Target, a cytoplasmic protein from Streptomyces (possibly a single domain of it): MNPDDVAAYALDLPEVSEEEPWGPHRPVYKTRGKIFATLAAANTSQPDRLSVKCASALALHLYEQYPAVRPGYGYQGPRWHWITIHLDGTVPDDELAEMISHSWQCVVDGLPGRTAHHRP

Starting nanobody (VHH), numbered sequentially along the chain: DVQLQESGGGLVQAGGSLRLSCAASGSVFRLFIMGWWRQAPGKEREFVARIGKLGSILLADSVKGRFTISIDSAENTLALQMNRLKPEDTAVYYCFAINYGAYWGQGTQVTVSS

The site is mostly helical. One stretch of the target presents Ala57, Leu58, His61 and Gln65, with Ala55 on a nearby strand. Another runs from the acidic Asp94, Glu95 and Glu98 through His102, Gln105 and Cys106 to Asp109. The nanobody's CDR2 faces the acidic cluster, while CDR1 and CDR3 cover Leu58, His61 and the Asp109 end. All structures and changes in binding described here are computed, and none has been measured experimentally.

The first variant, S56A in CDR2, is a better predicted binder than the starting design. Ser56 lies against the target's Asp94, Glu95 and Glu98 and hydrogen-bonds to both glutamates. Alanine gives up the hydroxyl's bonds but keeps the close fit and the backbone hydrogen bond to Glu98. The hydroxyl may not have repaid the cost of shedding its water. The S56A design becomes the baseline.

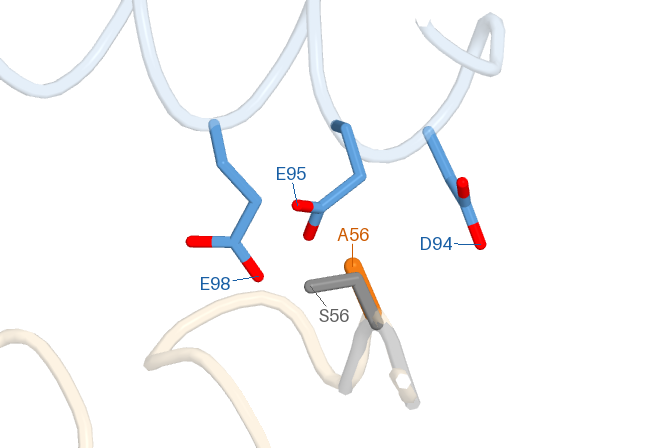
S56A beside the target's Asp94, Glu95 and Glu98, with the old side chain in gray, the new one in orange and target residues in blue. Dashes in these pictures mark polar contacts in a single prediction; some don't hold up in repeat predictions, and the text doesn't count them.

I33V, in CDR1, leaves predicted affinity essentially unchanged. Ile33 rests on the target's Leu58 and His61, whereas valine, one carbon shorter, only grazes Leu58. That packing appears to contribute little, and the baseline keeps isoleucine.

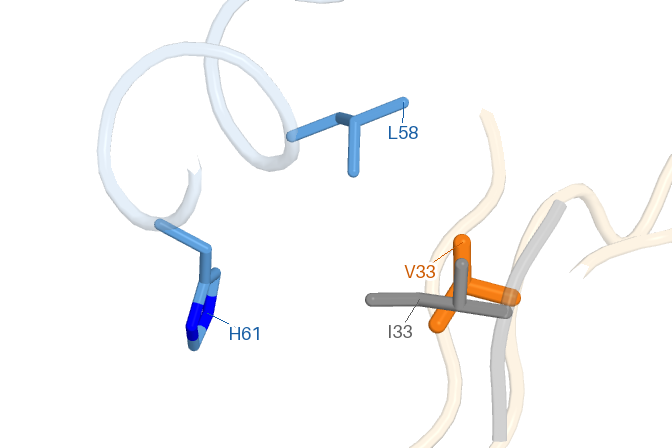
I33V with the target's Leu58 and His61.

I33L is predicted to be harmless, though no improvement. Leucine moves the branch point outward and stays against the target's Leu58 while leaving His61. The binder's Arg50 also loses a hydrogen bond to the target's Gln65, apparently without cost. Ile33 stays.

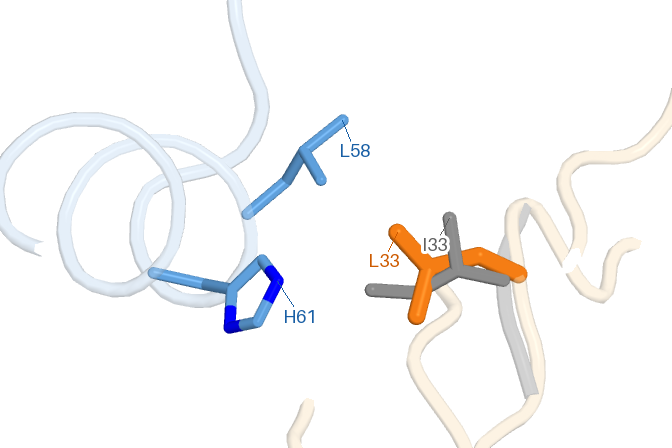
I33L with the target's Leu58 and His61.

F96N, in CDR3, is predicted to weaken binding severely. The Phe96 ring sits against the target's His61, but asparagine makes no lasting contact, and the binder's Arg50 loses its hydrogen bond to that same histidine. A polar amide here may unsettle the surrounding side chains, so the damage could extend beyond the missing ring. The mutation is discarded.

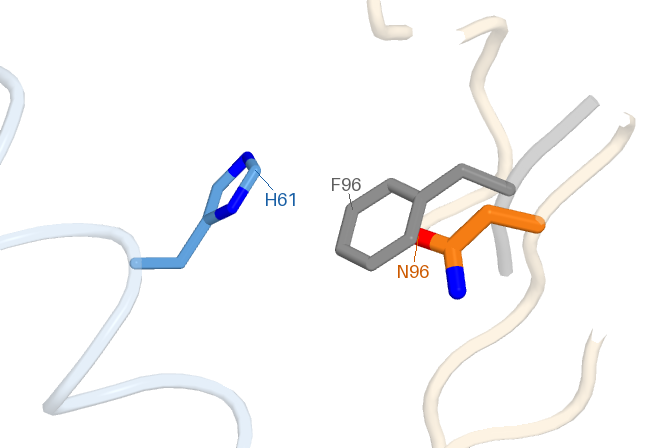
F96N with the target's His61.

With Y100R, also in CDR3, predicted affinity is lower. Tyr100 spreads across the target's Ala55, Cys106, Asp109 and Leu111 and hydrogen-bonds to Asp109. Arginine might seem a natural partner for that aspartate, yet it forms no salt bridge and merely brushes Ala55 and Ala57. This largely nonpolar patch probably suits a flat ring with a polar tip better than a flexible, charged chain. Tyrosine is retained.

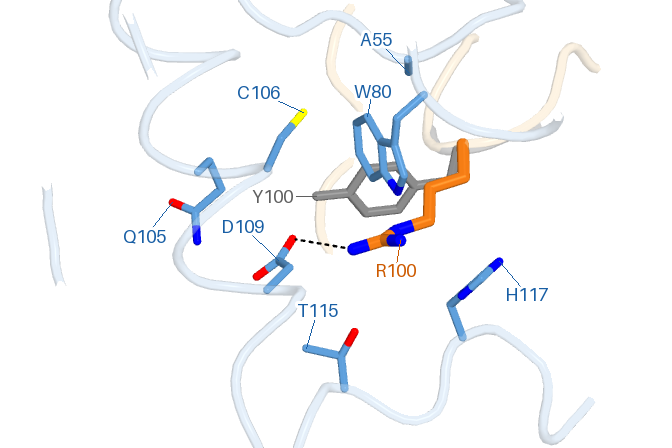
Y100R among target residues including Ala55, Cys106 and Asp109.

G52M, in CDR2, is predicted to strengthen binding. Gly52 hardly reaches the target's Glu98, while methionine lies along both Glu95 and Glu98. Glutamate has a hydrocarbon stem beneath its charge, and a flexible nonpolar side chain can cover that stem, which plausibly explains the gain. The binder's Arg50 loses its hydrogen bond to the target's Gln65, but the net effect is favorable. The baseline now carries S56A and G52M.

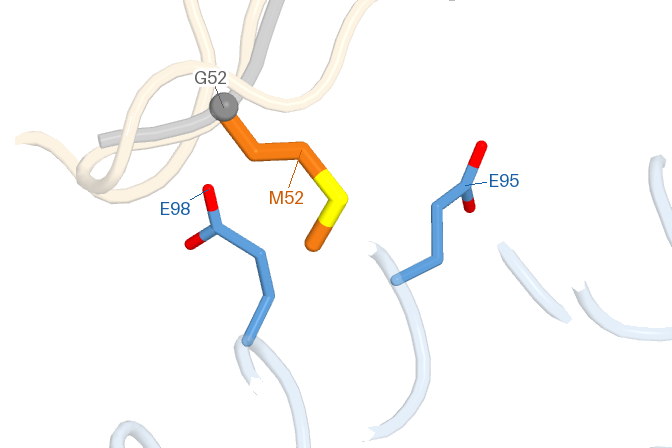
G52M with the target's Glu95 and Glu98.

Reversing a CDR1 charge with R30D makes little difference to predicted binding. Arg30 leans on the target's Gln105 and Asp109 and forms a salt bridge with the latter. Aspartate keeps none of this, and the binder's Tyr100 also stops packing against Asp109. The salt bridge may be worth little because water competes for both charges. The baseline is unchanged.

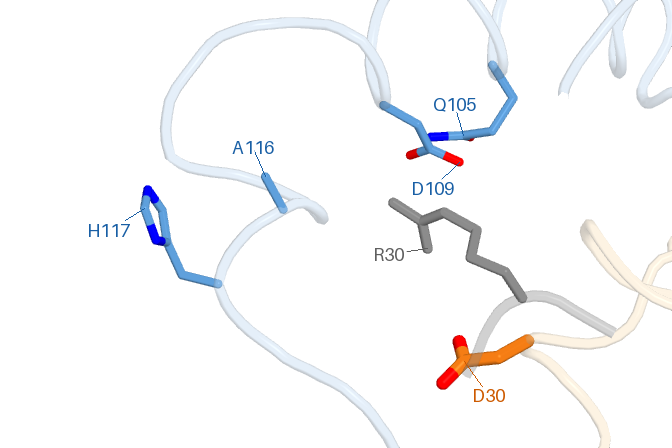
R30D near the target's Gln105, Asp109, Ala116 and His117.

G55T, in CDR2, gives a much poorer predicted binder. The backbone of Gly55 hydrogen-bonds to the target's Glu98. With threonine that bond disappears, along with the backbone bonds from the binder's Lys53 and Leu54 to Glu98 and the bond from Arg50 to the target's His61. New packing by the binder's Phe32 (against the target's Leu58 and Glu98) and Lys53 (against Glu98) does not compensate. Glycine likely permits a turn around the carboxylate that a beta-branched residue cannot adopt, and it stays.

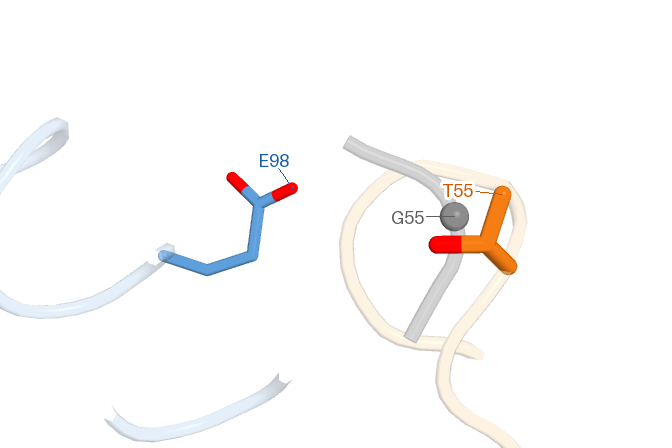
G55T with the target's Glu98.

Back in CDR3, F96T is predicted to be roughly neutral. Like asparagine, threonine loses contact with the target's His61, and here the binder's Tyr100 also eases away from Asp109. This time, however, Arg50 keeps its hydrogen bond to His61. The ring itself therefore seems dispensable, and the F96N penalty may reflect the disturbance of Arg50, although the two variants come from different baselines. Phe96 remains.

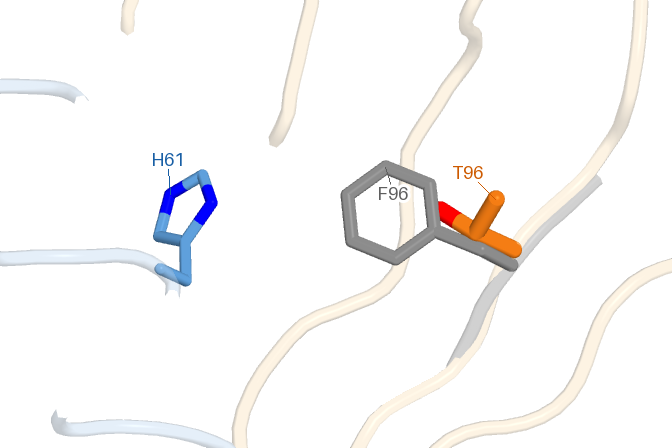
F96T with the target's His61.

Predicted affinity holds about level with F32W in CDR1. Phe32 contacts the target's Ala55 and His102, and the larger indole trades Ala55 for Gln105. The binder's Arg30 and Tyr100 both lose packing against Asp109. Either aromatic seems to fit, with the extra bulk redistributing contacts for no net gain, so the mutation is not adopted.

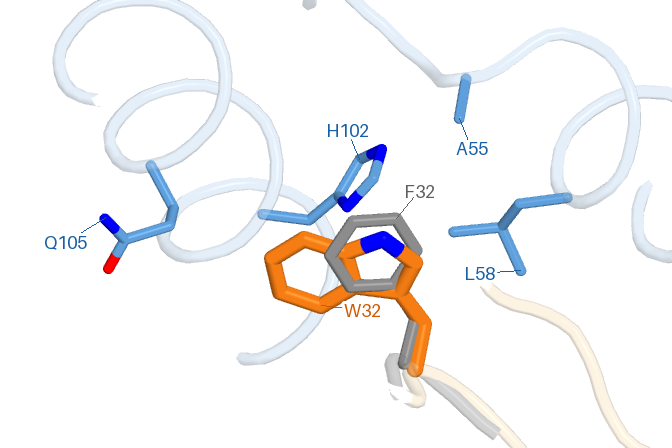
F32W with the target's Ala55, Leu58, His102 and Gln105.

F29S, also in CDR1, is predicted neither to improve nor to impair binding. Neither phenylalanine nor serine engages the target consistently. Nearby, the binder's Phe32 gains contact with the target's Leu58 while Tyr100 loses packing against Asp109, shifts that either cancel or matter little. The baseline keeps Phe29.

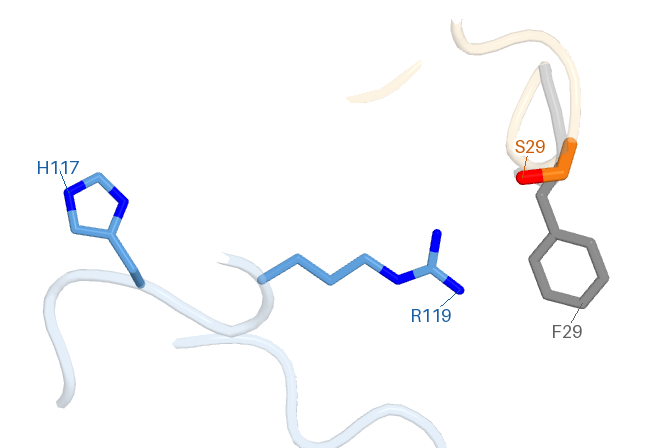
F29S with the target's His117 and Arg119.

F29L is an equally good predicted binder, within the limits of the comparison. Leucine keeps the position hydrophobic, but it finds no stable partner on the target either, and it is not carried forward.

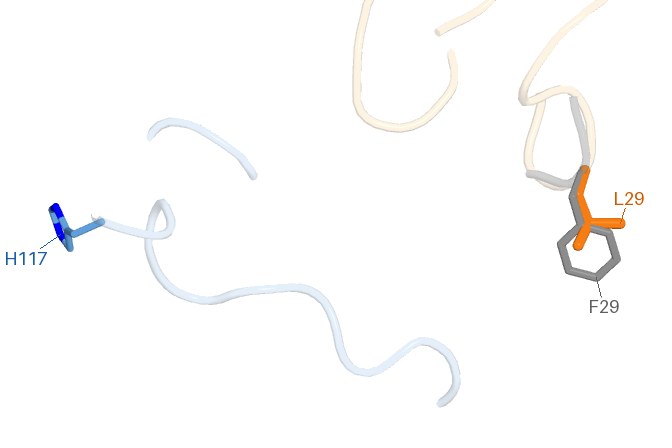
F29L with the target's His117.

I33T has no appreciable effect on predicted affinity. Threonine behaves much like the similarly shaped valine, giving up the target's His61 and only skimming Leu58. Even a hydroxyl is tolerated, which suggests that position 33 is not a tight hydrophobic anchor. The baseline stands.

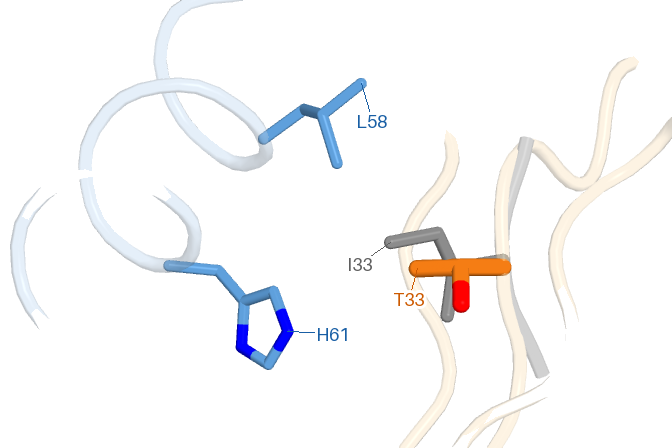
I33T with the target's Leu58 and His61.

R50Y, in CDR2, is predicted to be very harmful. Arg50 links the two sides of the site through a hydrogen bond to the target's His61 and a salt bridge with Glu95. Tyrosine touches both residues and even hydrogen-bonds to Glu95, but it supplies neither the charge nor the bond to His61. Those specific polar interactions appear to matter far more than the added packing. Arginine is kept.

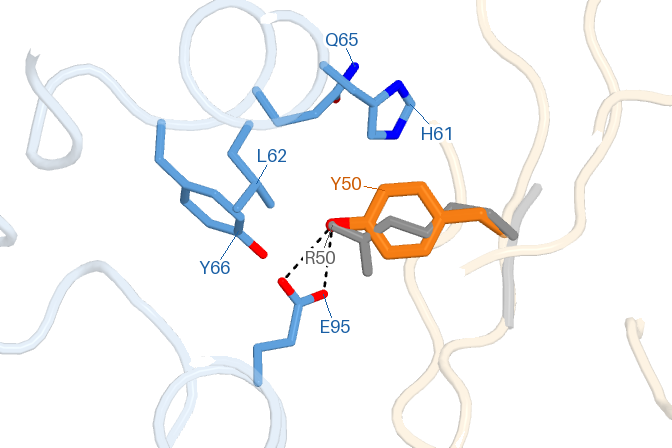
R50Y among the target's His61, Leu62, Gln65, Tyr66 and Glu95.

The I33M variant is neither a better nor a poorer predicted binder. Methionine keeps the target's His61 and lets go of its Leu58, which the binder's Met52 now reaches. Meanwhile the binder's Phe96 and Ile98 come off His61. The nonpolar side chains here seem able to share out the same surface in several ways, and Ile33 remains.

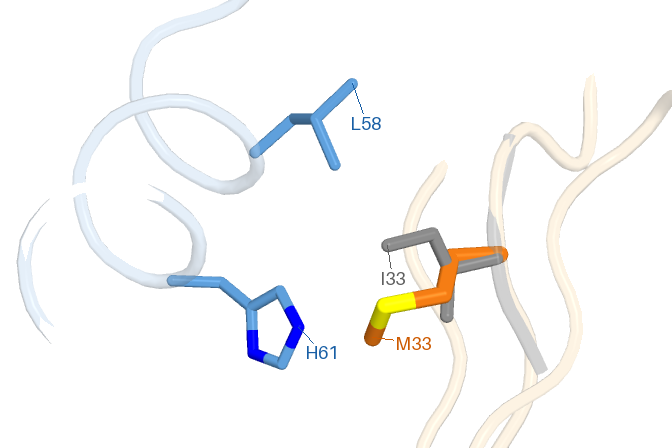
I33M with the target's Leu58 and His61.

R30N is predicted to be harmless. The shorter, neutral asparagine loses the salt bridge and the contact with the target's Gln105, retaining only a glancing touch on Asp109. The binder's Tyr100 again loses packing against Asp109. As with R30D, the charge pair looks optional, but removing it gains nothing and Arg30 stays.

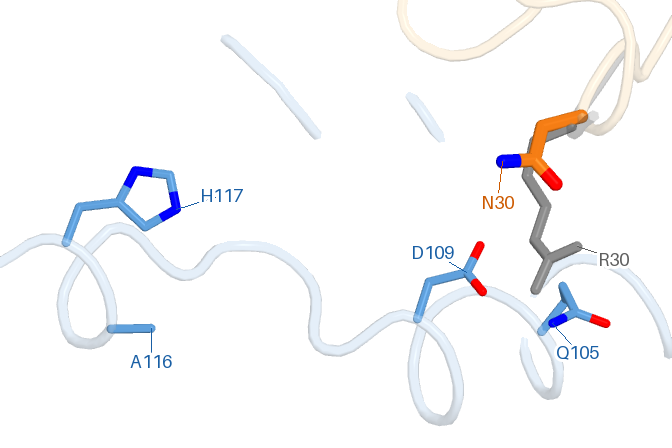
R30N near the target's Gln105, Asp109, Ala116 and His117.

F29V leaves predicted binding where it was. The small, branched valine stays clear of the target, as phenylalanine does, so there is presumably little for the swap to change. It is set aside.

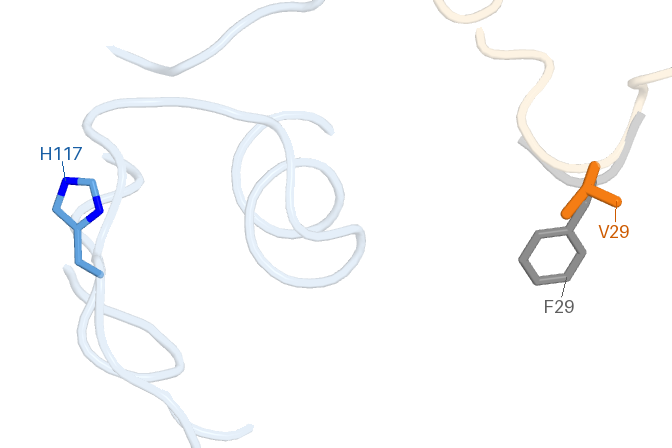
F29V with the target's His117.

With F29Y, predicted affinity is again about the same. The added hydroxyl finds no persistent partner on the target, consistent with position 29 lying outside the working interface. Phenylalanine is retained.

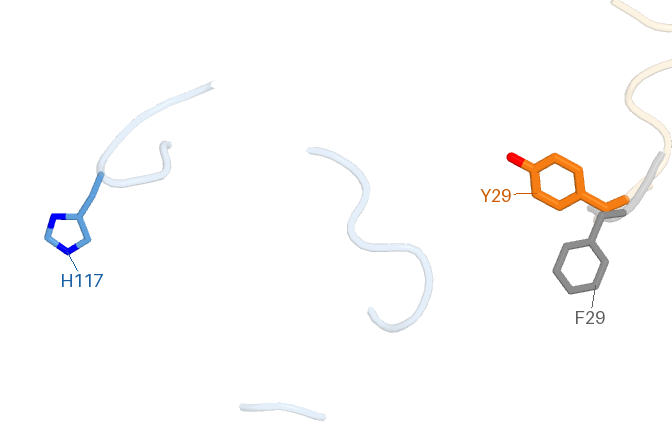
F29Y with the target's His117.

L54P, in CDR2, is predicted to impair binding sharply. Leu54 both rests against the target's Glu98 and hydrogen-bonds to it through the backbone. Proline still touches Glu98 but has no amide hydrogen to donate. The binder's Lys53 also loses its backbone bond to Glu98, and Ala56 its packing there. The rigid ring probably distorts the turn as well as removing a donor, and the mutation is rejected.

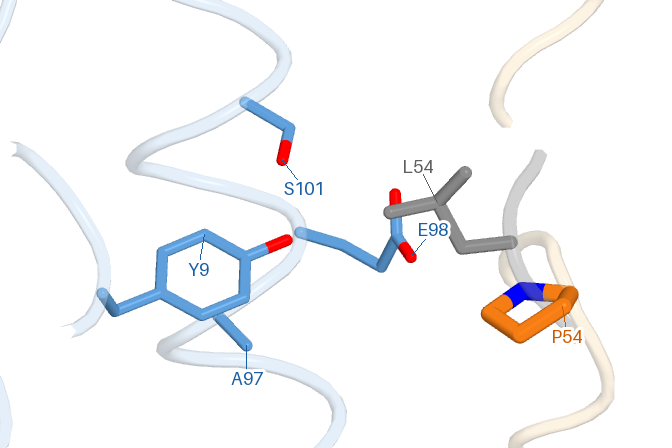
L54P with the target's Tyr9, Ala97, Glu98 and Ser101.

The best design overall carries S56A and G52M. It is a much better predicted binder than the starting nanobody, and its interface is modelled with confidence.

Final sequence: DVQLQESGGGLVQAGGSLRLSCAASGSVFRLFIMGWWRQAPGKEREFVARIMKLGAILLADSVKGRFTISIDSAENTLALQMNRLKPEDTAVYYCFAINYGAYWGQGTQVTVSS

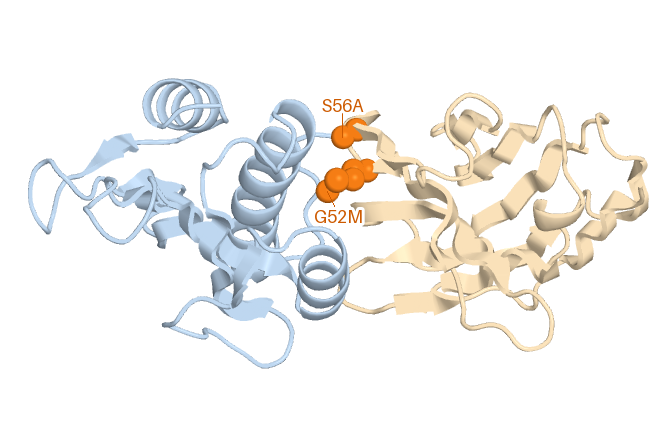
The final complex, with the target in pale blue, the binder in pale orange and the side chains that differ from the start as orange spheres.

The predictions favor, above all, a CDR2 turn that holds the target's Glu98 with backbone hydrogen bonds from binder residues 53 to 56. That means keeping Gly55 and avoiding proline at 54. Around this acidic patch they favor nonpolar packing, with methionine at 52 along the target's Glu95 and Glu98 and alanine in place of serine at 56. The charge that appears to matter is the binder's Arg50, which joins the target's Glu95 to His61 and for which tyrosine is a poor substitute.

In CDR3, the predictions prefer tyrosine to arginine at 100, where it covers the target's Ala55 and hydrogen-bonds to Asp109. Position 96 accepts phenylalanine or threonine, but asparagine is best avoided. The binder's Phe47 and Ile98 also flank the target's His61, and its Leu58 meets Gln65, though their importance is untested. CDR1 is permissive: position 32 takes either aromatic tried, and positions 29, 30 and 33 tolerate varied side chains without predicted gain. The changes most worth avoiding are those that break the backbone's hold on Glu98 or the bond from Arg50 to His61, since every large predicted loss involves at least one of them.